# Refining a nanobody against an Amphi-Trp domain protein

The target is an Amphi-Trp domain-containing protein from Salinigranum.

Target sequence: MTDTDLPDDDTQRLIDRVREELDARSDVERFEVRPADTPGVVATVEGDGGTEHYHVTLERHPDGETKLHWATLGEEPGN

Starting nanobody: QVQLQESGGGLVQAGGSLRLSCAASGNISSFNGVGWYRQAPGKERELVASIILRRFRNYADSVKGRFTISRDNAKNTVYLQMNSLKPEDTAVYYCAAGNVGSVDPLTLTESDYDYWGQGTQVTVSS

A model of the two together, with the target as the first chain:
């Protein structure tokens, strides 16, 4: 059994947290969240802005808090 | 190092409109969040509007339907269109940018924004 077939507990918790954040939004119609090839997860989001993909990781901050970090995959500057 | 500069504030009659601009030095697209905050005298600074990841827009309940946030990455500029202005909108308006950790509007905090402008006064007369 490989990590790509069955995510570890930390990755599953990140998946669940990202799903929860996206589910809270009324401007998101559909989404998928899956483990990334690197640390973190990839979220695919569909809605009024089209389809976009995000790499989401956990960051530890100096106060000991962990926070999500979202980066748009394949982003180009907008016009 | 990013520097933010607001413009477009001023005095306007109730029911009028203003458009605020926030010009950035440096590459504002390197941050996943931009937004507008405001502070009236004697009150805490509050979120007005934000864009997270060029997609997720958030508005305070008091401005929904009247204010619109937008960004133009080519011009390195963020805008706040303010329509149907009320005396209660009188405040100093601040532009902010940073890497926010959440797209859930209930968890956004000022501490996620690393760079802040100097502010621009908006005064709405009755």
């Amino acid at each position: 059994m490989t990590d790509t077939d069955l995510p570890d507990d930390d990755t599953q918790r990140l998946i669940d947290r990202v799903r929860e954040e996206l589910d809270a939004r009324s401007d998101v119609e559909r989404f998928e969240v899956r483990p990334a090839d690197t640390p973190g997860v990839v979220a695919t989001v569909e809605g009024d802005g089209g389809t976009e993909h995000y790499h989401v990781t956990l960051e530890r901050h100096p106060d000991g808090e962990t926070k999500l970090h979202w980066a748009t995959l394949g982003e180009e500057p907008g016009n | 190092q990013v520097q933010l500069q607001e413009s477009g504030g001023g005095l306007v009659q109730a029911g009028g409109s203003l458009r605020l601009s926030c010009a950035a030095s440096g590459n504002i697209s390197s941050f996943n969040g931009v937004g507008w905050y405001r502070q009236a005298p004697g009150k805490e600074r509050e979120l007005v509007a934000s864009i997270i990841l060029r997609r997720f827009r958030n508005y305070a309940d008091s401005v929904k339907g009247r204010f619109t946030i937008s960004r133009d990455n080519a011009k390195n500029t963020v805008y706040l269109q303010m329509n149907s202005l009320k005396p209660e909108d009188t405040a100093v308006y601040y532009c902010a940018a940073g890497n926010v950790g959440s797209v859930d509007p209930l968890t956004l905090t000022e501490s996620d924004y690393d760079y802040w402008g100097q502010g621009t006064q908006v005064t709405v007369s009755s």

All structures and binding outcomes described here are computed predictions, and none comes from an experiment.

## Step 1. Positions 53 and 103

With arginine in place of Leu53 in CDR2 and leucine in place of Val103 in CDR3, the nanobody is a far poorer predicted binder. Originally, Leu53 rests against target Tyr54 and Trp70, and Val103 against target Arg25 and Trp70. The variant cannot be placed reliably, and either mutation could be responsible. The starting design remains the baseline, the best design so far.

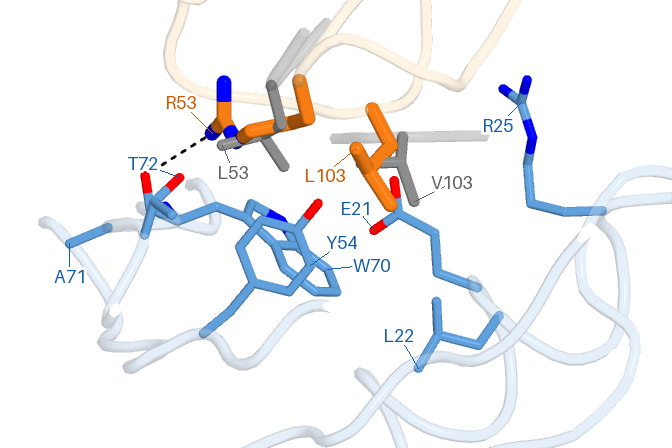
Arginine at 53 and leucine at 103 near target Arg25, Tyr54 and Trp70, with old side chains gray, new ones orange and target residues blue. The close-ups each come from a single predicted structure, whose polar contacts are dashed; the description keeps to bonds found in a majority of the models.

## Step 2. Position 53

Methionine in place of Leu53 is predicted to destabilize the complex and is discarded. No dependable pose emerges. Since methionine is also hydrophobic, the target's two aromatic rings may favor leucine's branched shape.

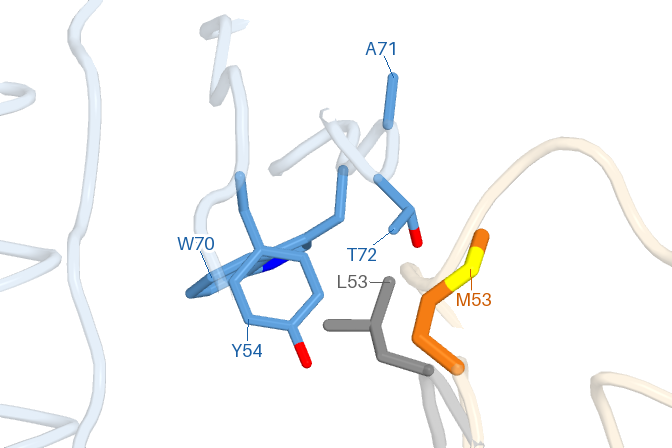
Methionine at 53 with target Tyr54 and Trp70.

## Step 3. Position 54

Tyrosine in place of the nanobody's Arg54 gives a poorer predicted binder, so arginine stays. Tyrosine cannot reproduce the salt bridge to target Glu75, and its own contacts are uncertain.

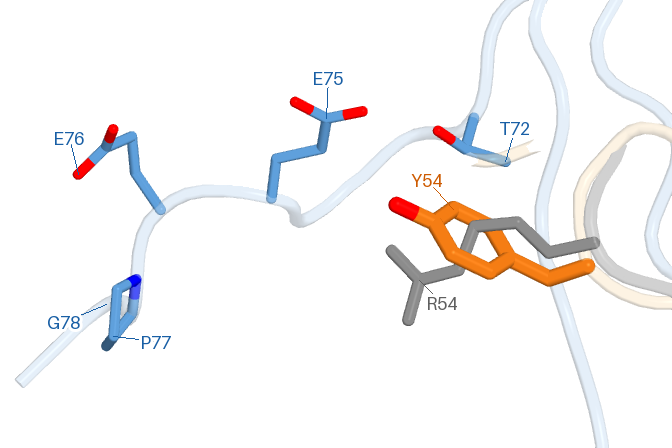
Tyrosine at 54 with target Thr72 and Glu75.

## Step 4. Position 54

With glycine in place of Arg54, the nanobody is about as likely to bind, by the model, and the baseline stands. Glycine makes no lasting contact, while neighboring Arg55 gains a hydrogen bond to the backbone of target Asp48. The salt bridge to target Glu75 thus appears dispensable, and its loss alone seems not to explain the tyrosine result.

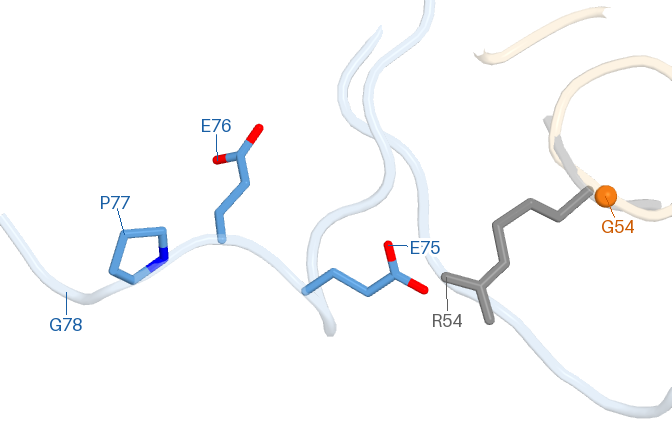
Glycine at 54 with target Glu75 and Glu76.

## Step 5. Positions 55 and 99

Leucine in place of Arg55 and valine in place of Asn99 yield a better predicted binder, which becomes the baseline. Arg55 forms a salt bridge with target Glu52 and a hydrogen bond to the target's Gly50 backbone; leucine instead lies against target Val45 and Glu52. The nanobody shifts, and its Arg54 takes over the pairing with target Glu52.

The gain may come from adding nonpolar contact while keeping that charge paired. Position 99 makes no persistent contact before or after, but its contribution cannot be separated.

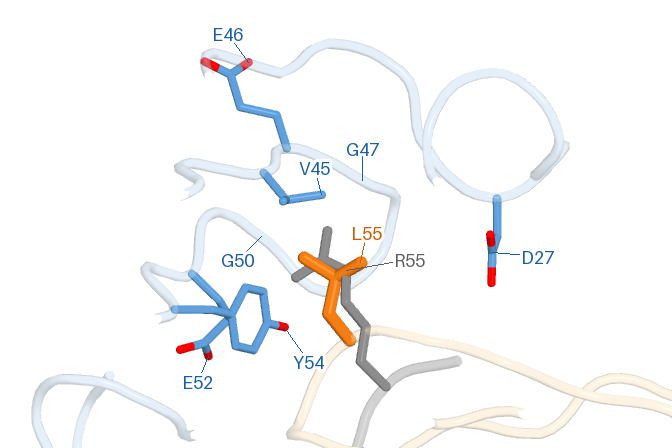
Leucine at 55 with target Val45, Gly50 and Glu52.

## Step 6. Position 56

Tryptophan in place of Phe56 is predicted to destabilize the complex greatly and is dropped. The phenylalanine nestles among target Leu22, Arg25, Val28, Tyr54 and Trp70. The variant finds no convincing pose, suggesting that this largely hydrophobic pocket cannot accommodate the larger ring system.

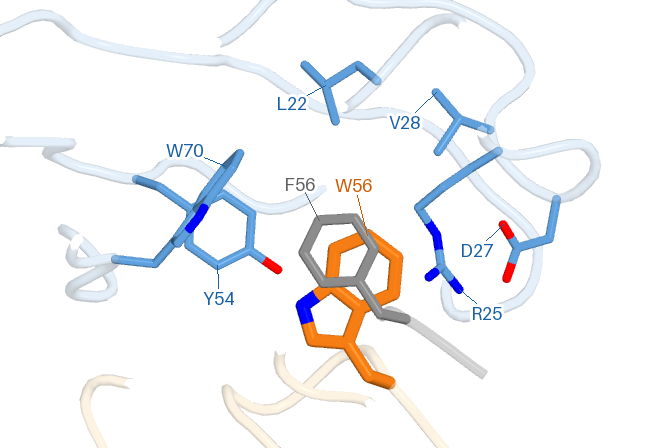
Tryptophan at 56 with target Leu22, Val28, Tyr54 and Trp70.

## Step 7. Position 54

With serine in place of Arg54, the nanobody is predicted to bind much more weakly, and the baseline holds. A hydrogen bond to target Tyr54 replaces the salt bridge to target Glu52. The pose moves and, despite new contacts elsewhere, nanobody Leu53 and Arg57 lose backbone hydrogen bonds. Arginine, dispensable in step 4, seems to matter now that it has a different partner.

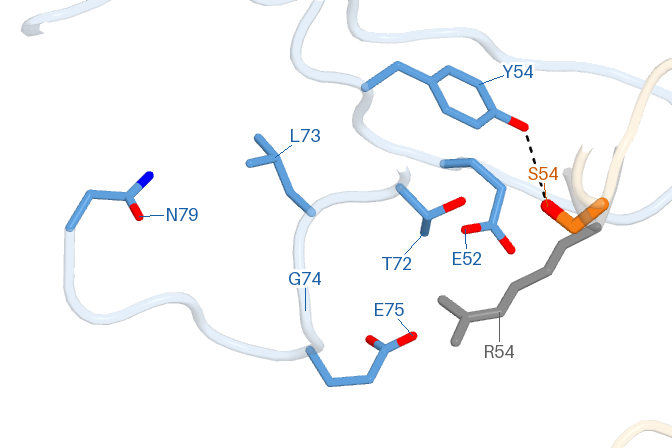
Serine at 54 with target Glu52 and Tyr54.

## Step 8. Position 53

Valine in place of Leu53 makes a far poorer predicted binder and is not kept. Like leucine, it touches target Tyr54 and Trp70 and makes a backbone hydrogen bond to the former. These contacts do not explain the decline.

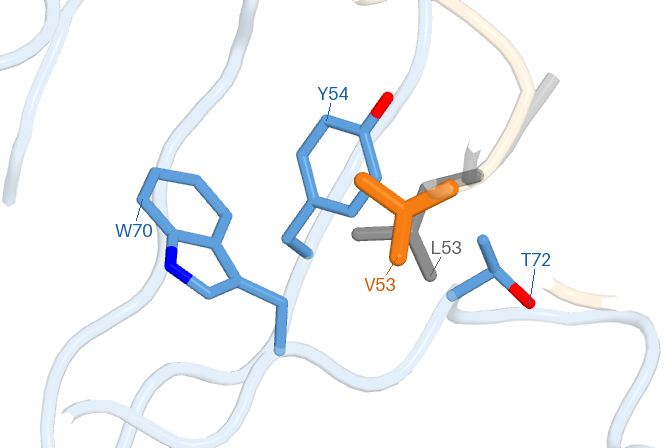
Valine at 53 with target Tyr54 and Trp70.

## Step 9. Positions 55 and 58

Glutamate in place of Leu55 and isoleucine in place of Asn58 leave the nanobody much less likely to bind, by the model; neither is retained. No trustworthy pose is found. Glutamate could be repelled by target Glu52, and isoleucine's side chain cannot hydrogen-bond to target Arg25 as asparagine can.

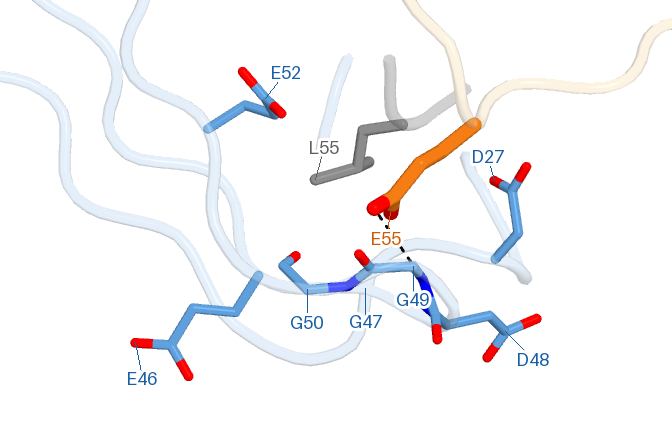
Glutamate at 55 with target Asp27, Asp48 and Glu52.

## Step 10. Positions 53 and 55

Valine in place of Leu53, now with serine in place of Leu55, is predicted to destabilize the complex severely. Valine additionally touches target Ala71 and Thr72 but lacks the backbone hydrogen bond to target Tyr54. Serine bonds to that tyrosine, giving up leucine's packing. Because valine alone already fares badly, serine's effect is unclear. The baseline is unchanged.

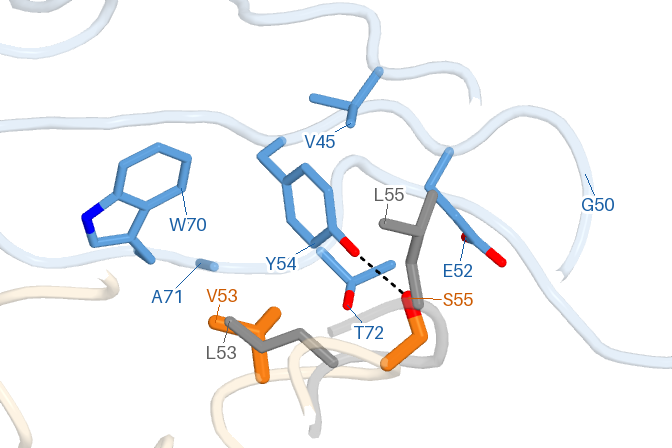
Valine at 53 and serine at 55 with target Val45, Tyr54 and Trp70.

## Step 11. Positions 53 and 101

A nanobody with tyrosine in place of Leu53 and isoleucine in place of Gly101 is a far poorer predicted binder and is set aside. In the baseline, Leu53 presses against target Trp70, which Gly101 only grazes. Added bulk might crowd this region, but the variant's pose is too uncertain to tell.

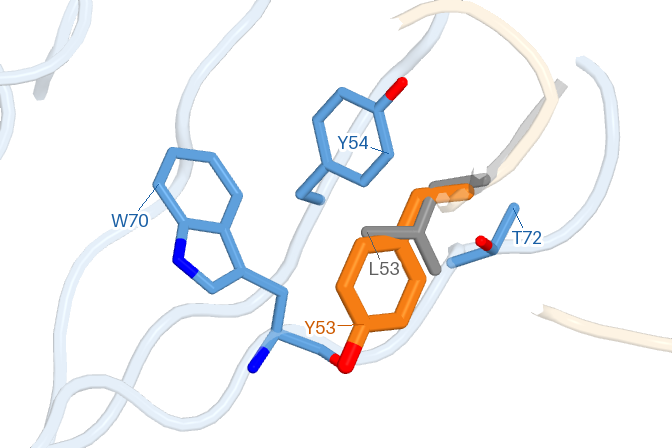
Tyrosine at 53 with target Tyr54, Trp70 and Thr72.

## Step 12. Positions 55 and 56

With lysine in place of Leu55 and leucine in place of Phe56, the design is predicted to bind more weakly and is not adopted. Lysine forms salt bridges with target Glu52 and Glu75 in a shifted pose, but Leu56 reaches only Arg25 of the target pocket. The lost packing plausibly outweighs the new charge pairs.

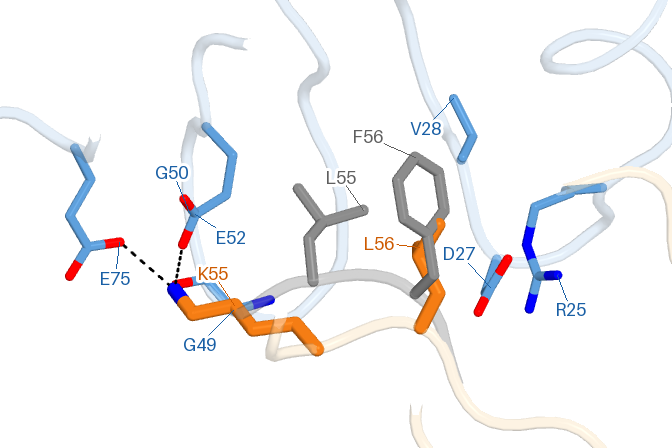
Lysine at 55 and leucine at 56 with target Arg25, Glu52 and Glu75.

## Step 13. Position 104

Threonine in place of Asp104 in CDR3 is predicted to stabilize the complex and enters the baseline. Aspartate sits near the negative charge of target Glu21, whereas neutral threonine hydrogen-bonds to the backbone of target Leu68. Nanobody Leu106 also gains contacts with target Glu21 and Arg25, and Phe56 with target Val45. Relief of charge repulsion is a likely explanation.

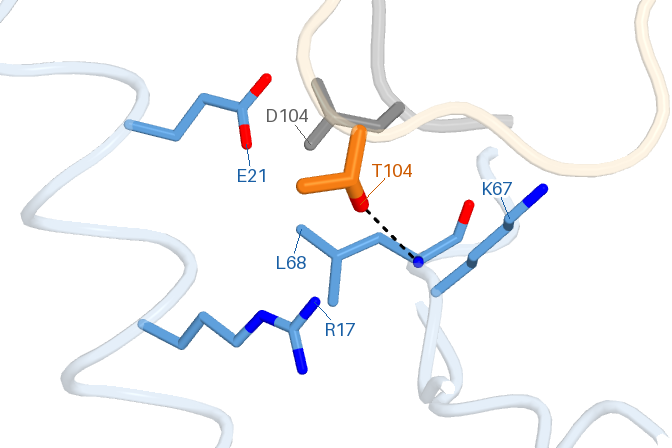
Threonine at 104 with target Glu21 and Leu68, the old binder superimposed on the new pose.

## Step 14. Positions 56 and 104

Tyrosine in place of Phe56 and valine in place of Thr104 produce a much poorer predicted binder, leaving the baseline as it is. No reliable pose results. Tyrosine would bring a hydroxyl into a mostly nonpolar pocket, while valine removes one that may supply the bond to target Leu68. Either could contribute.

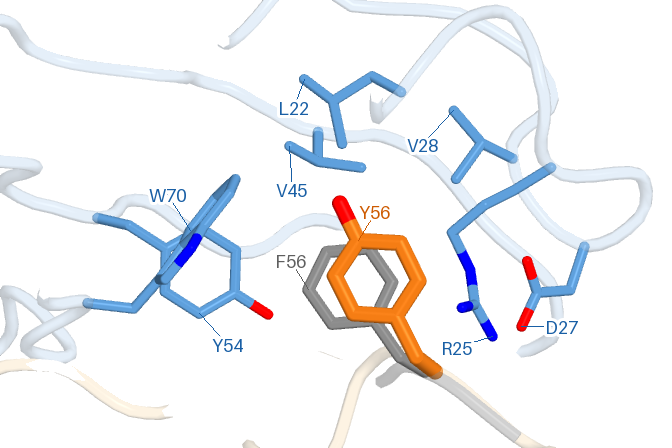
Tyrosine at 56 with target Leu22, Val28 and Val45, the variant superimposed on the earlier pose.

## Step 15. Positions 55 and 56

Phenylalanine in place of Leu55, with methionine in place of Phe56, makes binding far less likely, by the model, and both are discarded. The baseline residues both touch target Val45; the variant has no well-defined placement. Hydrophobicity alone is apparently insufficient for this pair.

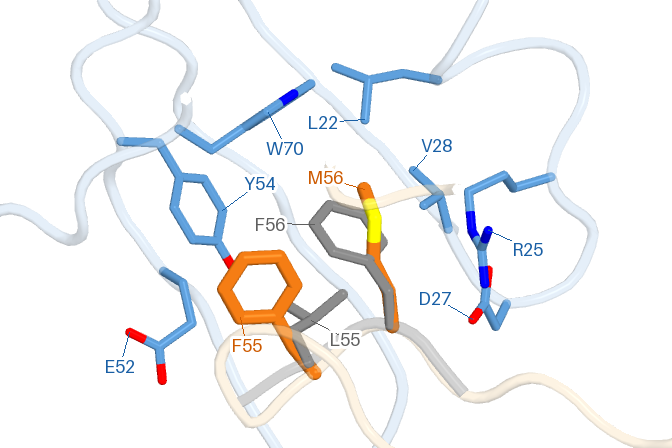
Phenylalanine at 55 and methionine at 56 with target Val28, Glu52 and Tyr54, the variant superimposed on the earlier pose.

## Step 16. Positions 101 and 105

With leucine in place of Gly101 and glycine in place of Pro105, the nanobody is predicted to bind far more tightly and becomes the baseline. Previously, Gly101 makes a backbone hydrogen bond to target His69, and Pro105 merely brushes target Glu21. Now Leu101 leans on target Thr72, and the backbones of nanobody residues 101, 103 and 105 bond to those of target Thr72, Trp70 and Leu68, respectively. Nanobody Ser102 switches its hydrogen bond from target Glu59 to His69, while Thr104 and Leu106 give up the bonds gained in step 13.

This alternating pattern suggests that CDR3 pairs with the target strand as in a β-sheet. Proline restricts the backbone and lacks an amide hydrogen, so its removal may permit the pairing, although neither mutation is tested alone.

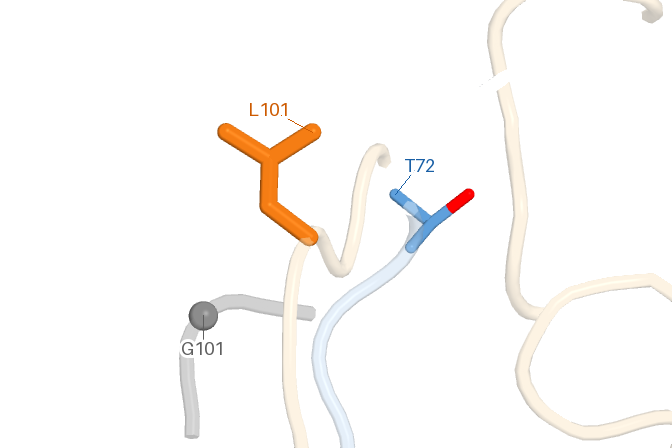
Leucine at 101 with target Thr72, the old binder superimposed on the new pose.

## Step 17. Position 104

Isoleucine in place of Thr104 gives a comparable predicted binder, so threonine stays. Threonine now hydrogen-bonds to target Glu59 and touches target Lys67; isoleucine lies against target His61 and Lys67. The hydroxyl seems unnecessary in this arrangement.

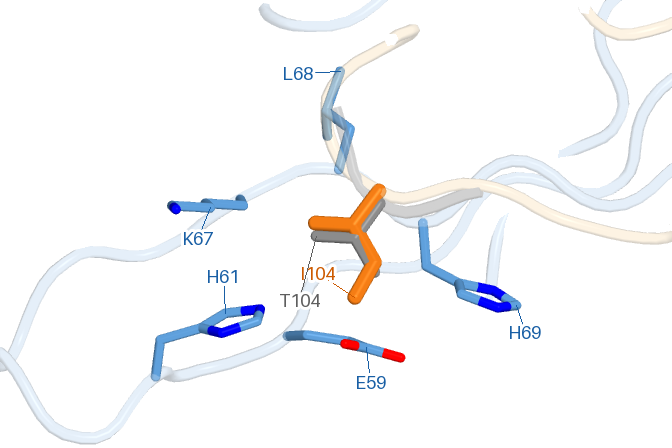
Isoleucine at 104 with target Glu59, His61 and Lys67.

## Step 18. Positions 54 and 56

Tryptophan in place of Arg54 and lysine in place of Phe56 are predicted to destabilize the complex sharply and are rejected. The variant's position is unresolved. Losing the salt bridge to target Glu52 and offering a charge to the hydrophobic pocket could both be costly.

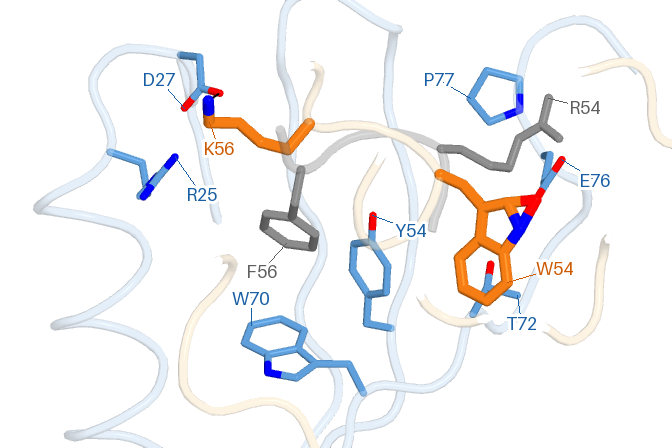
Tryptophan at 54 and lysine at 56 with target Arg25, Tyr54 and Trp70.

## What the target wants from a binder

The best design comes from step 16 and is a far better predicted binder than the start, with a confidently modelled interface. It carries forward Leu55, Val99, Leu101, Thr104 and Gly105.

Final nanobody: QVQLQESGGGLVQAGGSLRLSCAASGNISSFNGVGWYRQAPGKERELVASIILRLFRNYADSVKGRFTISRDNAKNTVYLQMNSLKPEDTAVYYCAAGVVLSVTGLTLTESDYDYWGQGTQVTVSS

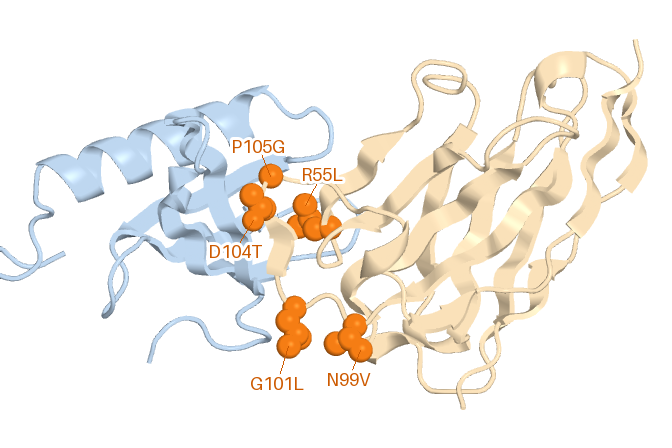
The final complex, with the target pale blue, the nanobody pale orange and side chains that differ from the start as orange spheres.

In CDR2, the predictions favor closely fitted hydrophobic residues: Leu53 against target Tyr54 and Trp70, Leu55 against target Val45, and Phe56 in the adjoining pocket. Around them, Arg54 pairs with target Glu52. Nanobody Arg57 pairs with target Asp48 and Asn58 bonds to target Arg25, though neither is tested individually.

In CDR3, they favor a backbone able to pair along target residues 68 to 72, as obtained with Leu101 and Gly105 together, and an uncharged residue at 104. They argue against aspartate there, against giving up Arg54 once it meets target Glu52, and against replacing Leu53 or Phe56, even with chemically similar side chains.